# Editing a nanobody against a DUF2442 domain-containing protein

The target was a DUF2442 domain-containing protein from Bacillota.

Target sequence, possibly a single domain of the protein: MVQIKEVIPQEDYLLEVILNNGSSISLNMKSRLNTVRFRMLADQEFFRKVTSDGRFVSWGDEVEISVSEVFQLAQK

Starting nanobody, numbered sequentially rather than by an antibody scheme: QWQLVESGGGLVQAGGSLRLSCTASGFTISDNASAWYRQTAGNEREWVAFINRRGSKVYAKSVKGRFTISRDNAKNTVYLQMNSLKPEDTAVYYCATDLPGDSPDSDEVYWGQGTPVTVSS

Backbone model:
């Protein structure tokens, strides 16, 4: 089962998502900062406080992305 | 057809209160994150308050402690309670939500028509 091993915030609202199978995904959040759901990530201090529990990428309890949504967002 | 309709704006003296309402039709407002924005003439829209699907709330620094966002799912409505109003709060207030079904597409935000608020000194 594929799970998130680590999430690493990068410059310019990029997020590196490292999976437990050794693969990584570079997720570009910049184009999504105009949505209601993701607008708070425009604050770089907040964006950098990202965590993961293996099934979700989370910024506090305000913003979260499931593993499934990570793959959906990456295809864009 | 999907709509967001704001109401509750008006003229109020400084120190007063107003409660704005944003009622959704055609979709369930609690399925998505919602926010209030405001806009003064000649400026871009400014984010004011946010509420996510789970009810977590975030406020802009300029309104924190004075404004409260809330949601009534039975009425399909998001509210902004504005207390201790200042002339600087004068703006057109808009509610906004993402597309129904929680799409992560950054290009699709539903906006209301706006409700004007004027705070006199």
């Amino acid at each position: 089962m594929v799970q998130i091993k680590e999430v690493i915030p990068q410059e310019d609202y990029l997020l590196e998502v490292i999976l437990n199978n050794g693969s990584s995904i570079s997720l570009n959040m910049k184009s999504r900062l105009n949505t209601v759901r993701f607008r708070m990530l425009a604050d770089q201090e907040f964006f950098r406080k990202v965590t993961s529990d293996g099934r979700f990428v989370s910024w506090g309890d305000e913003v979260e992305i499931s593993v499934s949504e990570v793959f959906q967002l990456a295809q864009k | 057809q999907w709509q967001l309709v704001e109401s509750g704006g008006g003229l109020v003296q400084a120190g007063g209160s107003l409660r704005l309402s944003c009622t959704a039709s055609g979709f369930t407002i609690s399925d998505n994150a919602s926010a209030w924005y405001r806009q003064t003439a000649g400026n871009e829209r400014e984010w004011v308050a946010f509420i996510n699907r789970r009810g977590s709330k975030v406020y802009a620094k300029s309104v924190k402690g004075r404004f409260t966002i809330s949601r009534d799912n039975a009425k399909n409505t998001v509210y902004l309670q504005m207390n201790s109003l200042k002339p600087e709060d004068t703006a057109v207030y808009y509610c906004a939500t993402d597309l129904p079904g929680d799409s992560p597409d950054s290009d699709e935000v539903y906006w209301g028509q706006g409700t004007p608020v004027t705070v006199s000194s």

All structures and binding outcomes here were predicted computationally, and none was measured in an experiment.

## CDR2 beside target M40

Step 1 made the edit F50M in CDR2, and predicted binding stayed about the same. The aromatic ring of F50 had rested against target V36 and M40, whereas the flexible methionine kept only M40. Elsewhere, binder A33 and A35 gained contact with target V36 and binder R54 with target E64, while binder S56 lost its packing against target E62. The gains may have offset the losses. The starting design remained the baseline, the best design so far against which each edit was compared.

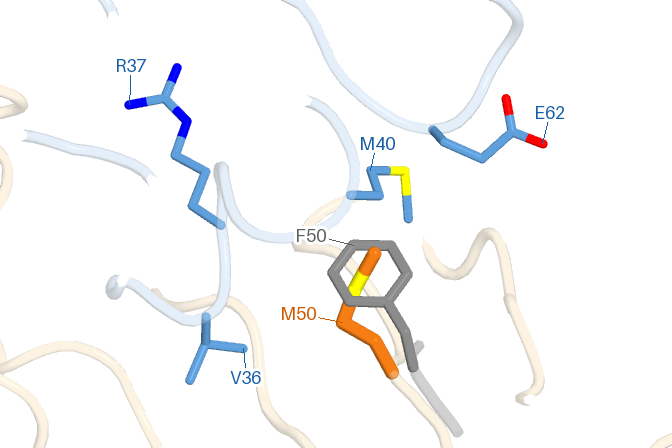
F50M is shown with the old side chain in gray, the new one in orange, and target V36, R37, M40 and E62 in blue. Each close-up shows one of several predicted models, with close polar atoms joined by dashes; the text follows the consensus of the predictions, so the two can differ.

Step 2, V58T in CDR2, was predicted to bind more tightly and became the baseline. Valine had lain against both M40 and E62 of the target, and threonine retained the M40 contact. Binder R53 gained a salt bridge to target E69 and binder A33 met target V36, while binder S56 stopped packing against target E62. Threonine keeps the branched shape of valine but swaps a methyl for a hydroxyl, which may suit a site between a nonpolar side chain and an acidic one.

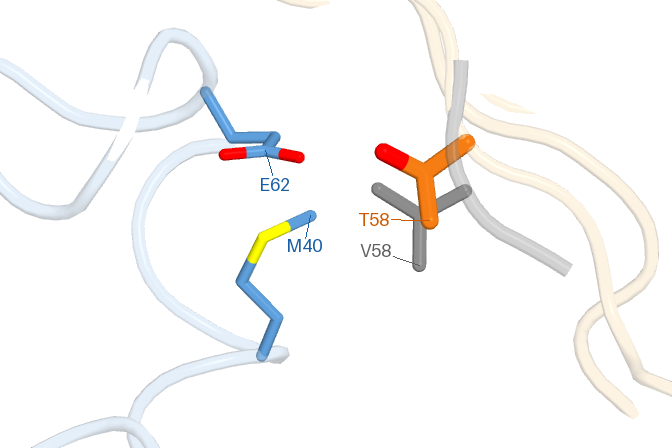
V58T is shown beside target M40 and E62.

## CDR1 near target V36 and R37

In step 3, S34M in CDR1 tightened predicted binding and was carried forward with V58T. Serine and methionine alike only grazed target V36. Binder D105 gained a salt bridge to target K76, and binder A33 lost its contact with target V36. The contacts at the edited position did not explain the gain, so the larger side chain may have acted indirectly, through the nanobody's own loops.

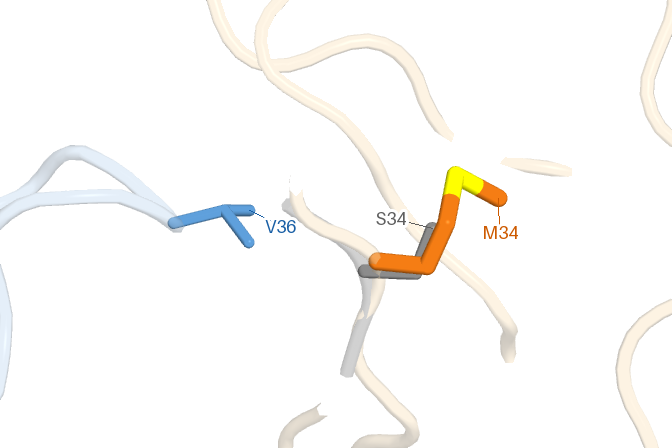
S34M is shown near target V36.

Step 4 tried A33F, next door in CDR1, with no clear change in predicted binding. Phenylalanine leaned on target R37 just as alanine had, so the ring found no new partner. Binder T58 gained a hydrogen bond to target E62, but the salt bridges from binder R53 and D105 disappeared, as did the packing of binder R54 against target E64. The baseline kept A33.

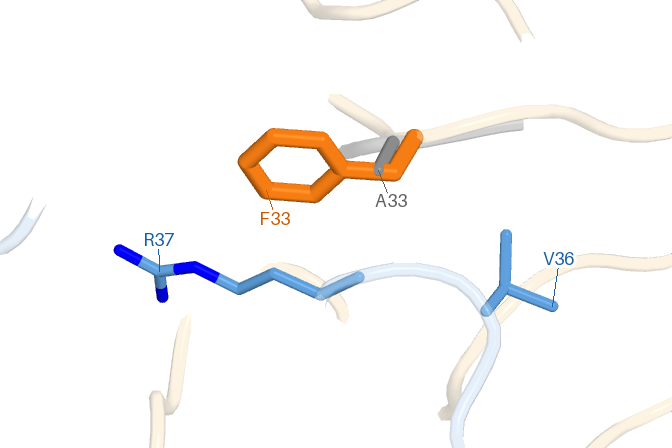
A33F is shown with target V36 and R37.

## CDR3 and the contacts with the target backbone

Step 5, D105W in CDR3, was predicted to bind about as tightly as the baseline. Aspartate had engaged target K76 through packing, a salt bridge and a backbone hydrogen bond. Tryptophan gave up the polar interactions and lay against target Q72 and K76. Binder F50 also reached target E62, while binder R53 lost its salt bridge and R54 its packing against target E64. The broad ring may have compensated for the lost contacts, but the edit was not kept.

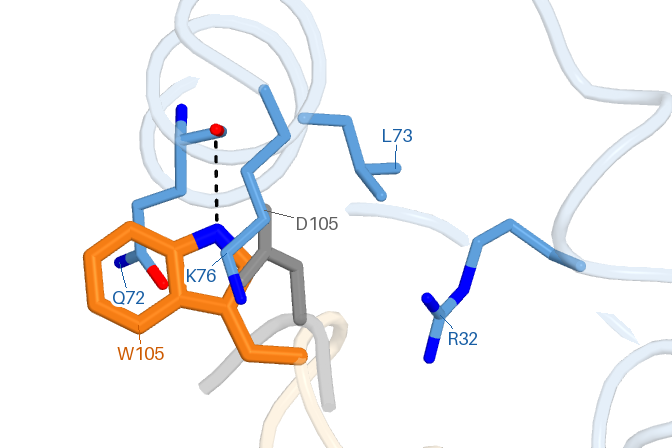
D105W is shown among target R32, Q72, L73 and K76.

Step 6 combined D98T + D105Q in CDR3, and the variant was predicted to bind far more weakly. In the baseline, binder D98 sat against target T35 and V36 and hydrogen-bonded to the backbone of V36 and R37, while binder D105 paired with target K76. Both negative charges were removed, and the variant could not be placed reliably on the target. This step could not divide the loss between the edits, and both were dropped.

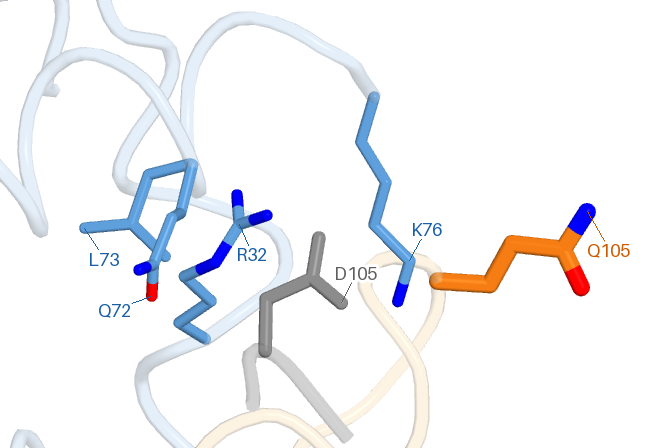
D105Q is shown near target R32, Q72, L73 and K76, with the variant superimposed on the earlier design's pose.

Step 7 tested D98Q alone, which also weakened predicted binding sharply and was discarded. No trustworthy binding arrangement emerged, so the contacts of glutamine were unknown. The short carboxylate of aspartate is well suited to accepting hydrogen bonds from neighboring backbone NH groups, such as those of target V36 and R37. A longer, neutral amide probably could not reproduce that fit.

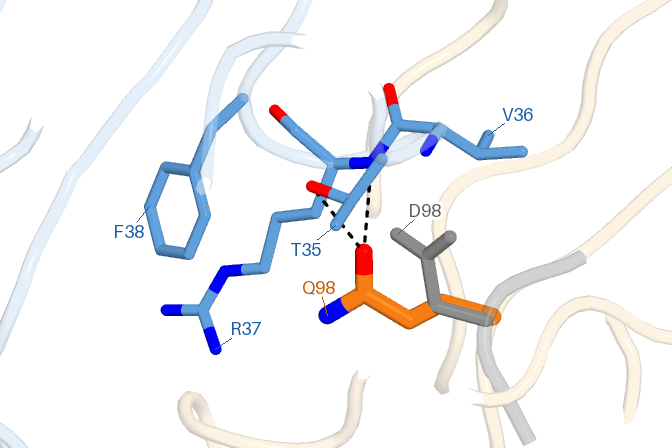
D98Q is shown beside target T35, V36, R37 and F38.

With N52G + V109H, in CDR2 and CDR3 respectively, step 8 was predicted to bind much more weakly. Binder N52 had hydrogen-bonded to the backbone of target D61 and E62, and binder V109 had lightly brushed target N34, T35 and V36. Glycine removes the side chain and loosens the loop, while histidine adds bulk and polarity. Either could have been responsible, and the modelled complex was too uncertain to show new contacts. Neither edit was kept.

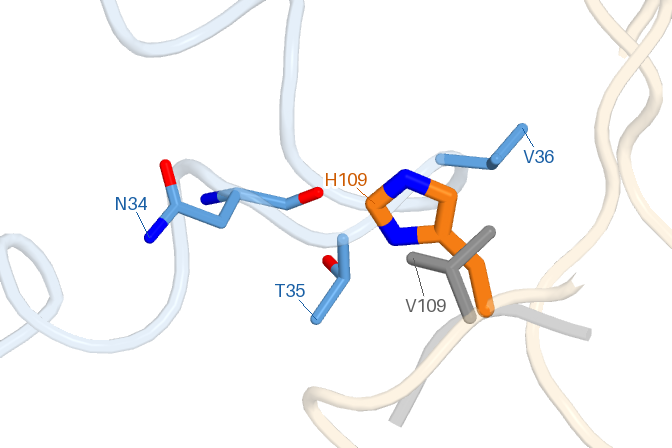
V109H is shown with target N34, T35 and V36.

Step 9 introduced S106D in CDR3, which was predicted to bind more tightly and joined V58T and S34M in the baseline. Serine had made no consistent contact, whereas aspartate came just within reach of target R32 and K76. Binder V109 settled against target V36, although binder P104 lost contact with target Q72 and binder D105 lost its salt bridge to target K76. A negative charge near these basic target residues plausibly helped, even without close contact.

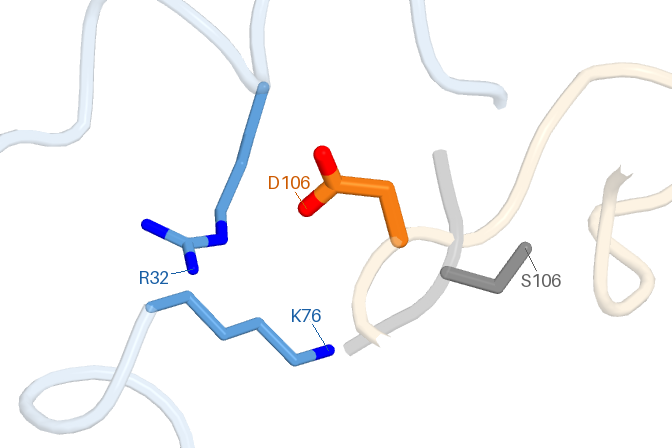
S106D is shown with target R32 and K76.

## The patch around target V36 and M40

In step 10, T58S in CDR2 weakened predicted binding, so threonine stayed. In this baseline T58 made only glancing contact with target M40 and E62. Serine did sit against M40, but the salt bridge from binder R53 to target E69 was lost. Local packing therefore did not explain the result. Since threonine had also outperformed valine, its combination of branching and a hydroxyl may have mattered.

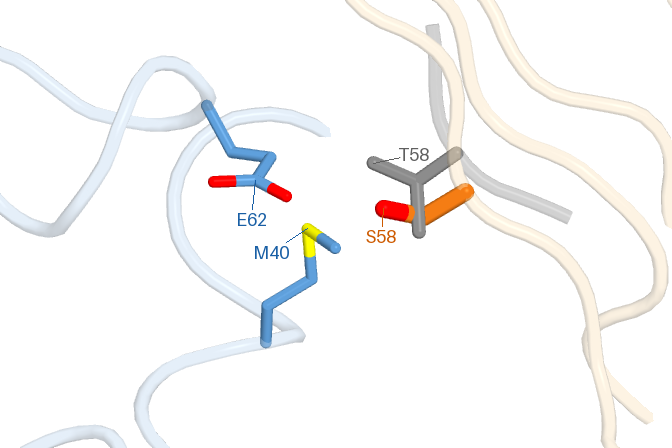
T58S is shown next to target M40 and E62.

Step 11, V109T in CDR3, was predicted to bind more weakly and was set aside. Valine had fitted against target T35 and V36, while threonine only skimmed those residues and target N34. The side chains are similar in size, which suggested that this spot preferred a methyl to a hydroxyl. The same substitution had helped at binder position 58, in different surroundings.

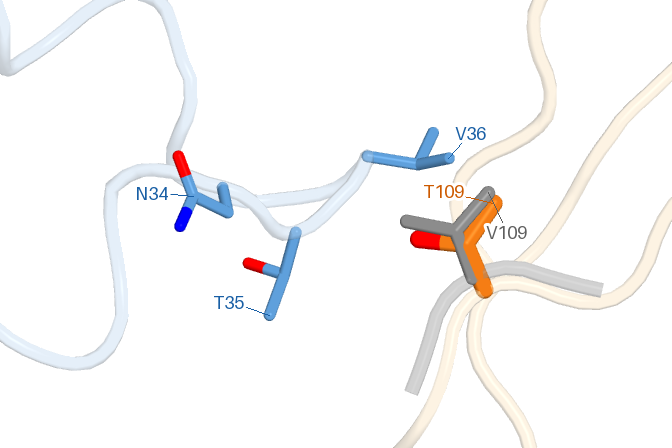
V109T is shown beside target N34, T35 and V36.

Step 12 repeated F50M on the current baseline, and this time predicted binding was weaker. The ring's packing against target V36 and M40 gave way to marginal contacts with V36, M40 and E62. Binder T58 gained contact with target E62, and binder D105 lost its backbone hydrogen bond to target K76. Unlike in step 1, no other binder residue gained contact with target V36, which may explain why the same edit now had a cost. F50 was retained.

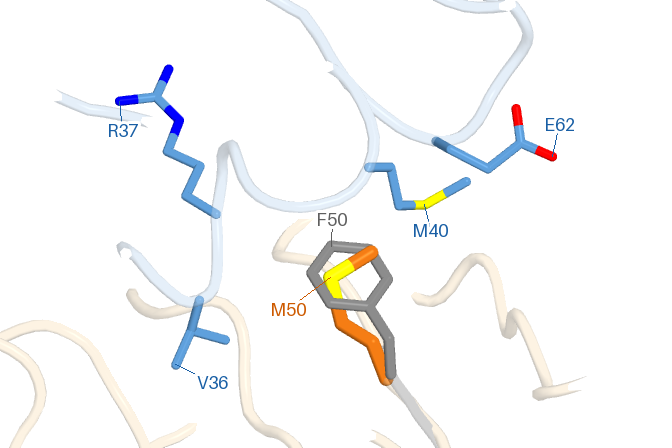
F50M is shown among target V36, R37, M40 and E62.

## Along the CDR3 loop

Step 13 paired P104G + D105S, giving a design predicted to bind more tightly, and both edits entered the baseline. Neither proline nor glycine at position 104 held a steady contact with the target. D105 had provided packing and a backbone hydrogen bond to target K76, which serine touched only faintly. These contacts did not account for the improvement. A more flexible loop, or less negative charge beside binder D106, might have helped, but neither edit was tested alone.

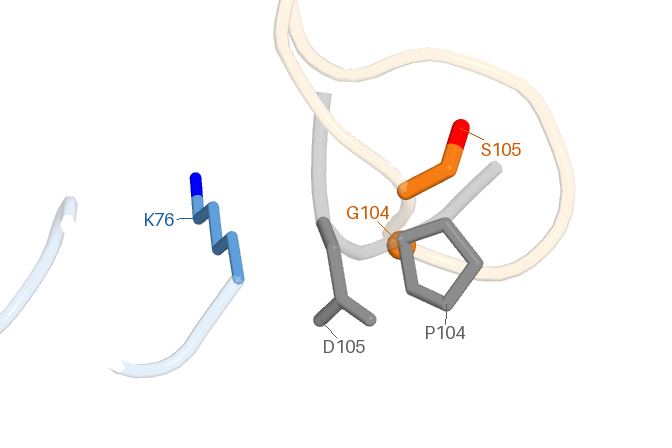
P104G + D105S is shown near target K76.

In step 14, D98E caused a large drop in predicted binding and was rejected. The hydrogen bonds from aspartate to the backbone of target V36 and R37 could not be compared with new contacts, because the variant had no dependable placement. Glutamate keeps the charge and adds one methylene. Taken with D98Q, this suggested that charge alone was insufficient and that the short reach of aspartate mattered.

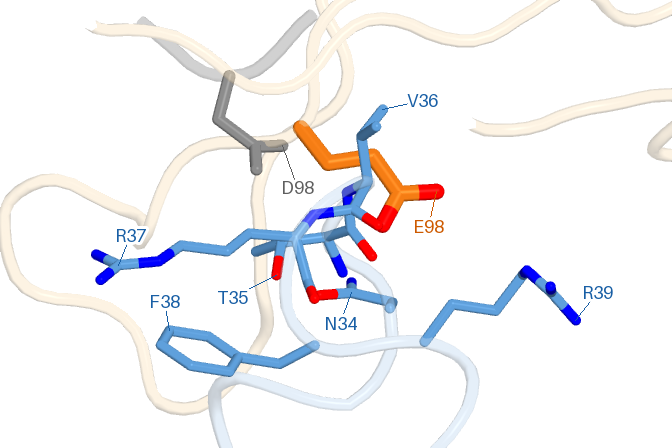
D98E is shown along target N34 to R39, with the variant overlaid on the earlier design's pose.

Step 15, A96Y at the base of CDR3, was predicted to bind far more weakly. Alanine had made only slight contact with target V36, and with tyrosine the position of the nanobody became uncertain. The large ring may have crowded the target or displaced the loop carrying binder D98. The baseline kept A96.

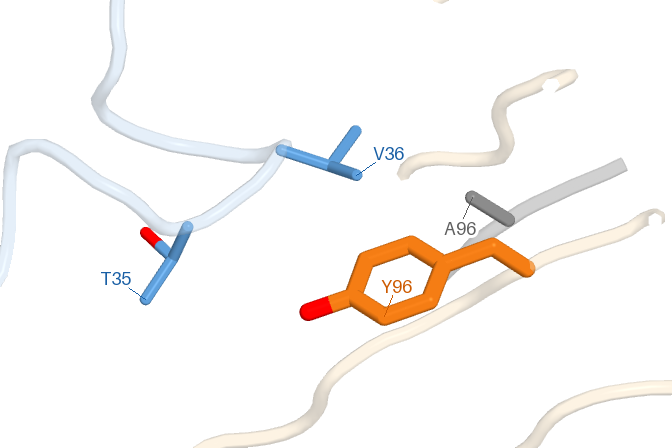
A96Y is shown with target T35 and V36.

## CDR2 near target E64 and E69

Step 16 made the edit R53Y in CDR2, and predicted binding became much weaker. Arginine had formed a salt bridge with target E69, despite lying near the like charge of target R37. Tyrosine instead hydrogen-bonded to target E64, and binder A33 lost its contact with target R37. The neutral hydrogen bond apparently did not replace what arginine supplied. The bridge had vanished without clear cost in steps 4 and 5, however, so its loss was probably only part of the reason. R53 stayed.

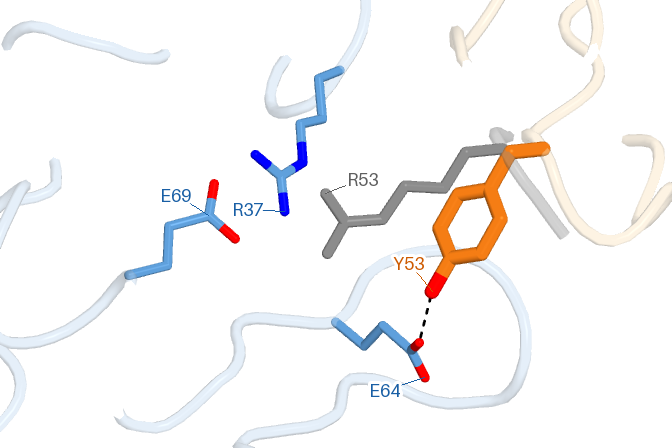
R53Y is shown among target R37, E64 and E69.

## The whole interface

The best design was the baseline set in step 13, carrying S34M + V58T + P104G + D105S + S106D. It was predicted to bind far more tightly than the start. Its interface was modelled with confidence, and in it binder D106 lay against target R32 and K76 and formed a salt bridge with R32.

Final sequence: QWQLVESGGGLVQAGGSLRLSCTASGFTISDNAMAWYRQTAGNEREWVAFINRRGSKTYAKSVKGRFTISRDNAKNTVYLQMNSLKPEDTAVYYCATDLPGDSGSDDEVYWGQGTPVTVSS

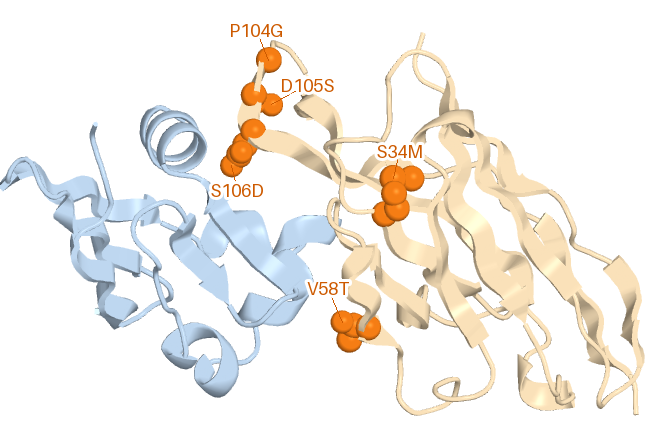
The final complex is shown with the target in pale blue, the binder in pale orange, and the side chains that differ from the start as orange spheres.

The predictions favored a binder that holds the target's backbone with short polar side chains. The clearest case was D98, bonded to target V36 and R37. Binder N52 and S56 did similar work around target D61 and E62, though neither was edited alone. Nonpolar F50 and V109 covered the target patch of T35, V36 and M40, with binder W47 against target R39 and binder A33 against target R37. Complementary charges completed the interface: binder R53 with target E69, binder R54 with target E64, and binder D106 with target R32. In supporting roles, the predictions preferred binder T58, M34 and the pair G104 and S105.

The changes they disfavored were a longer side chain at binder position 98, even an acidic one, tyrosine at 96 or 53, and the pairs N52G + V109H and D98T + D105Q. Smaller predicted penalties came from a hydroxyl at 109, serine at 58 and, once the surrounding loops had been edited, methionine in place of the ring at 50.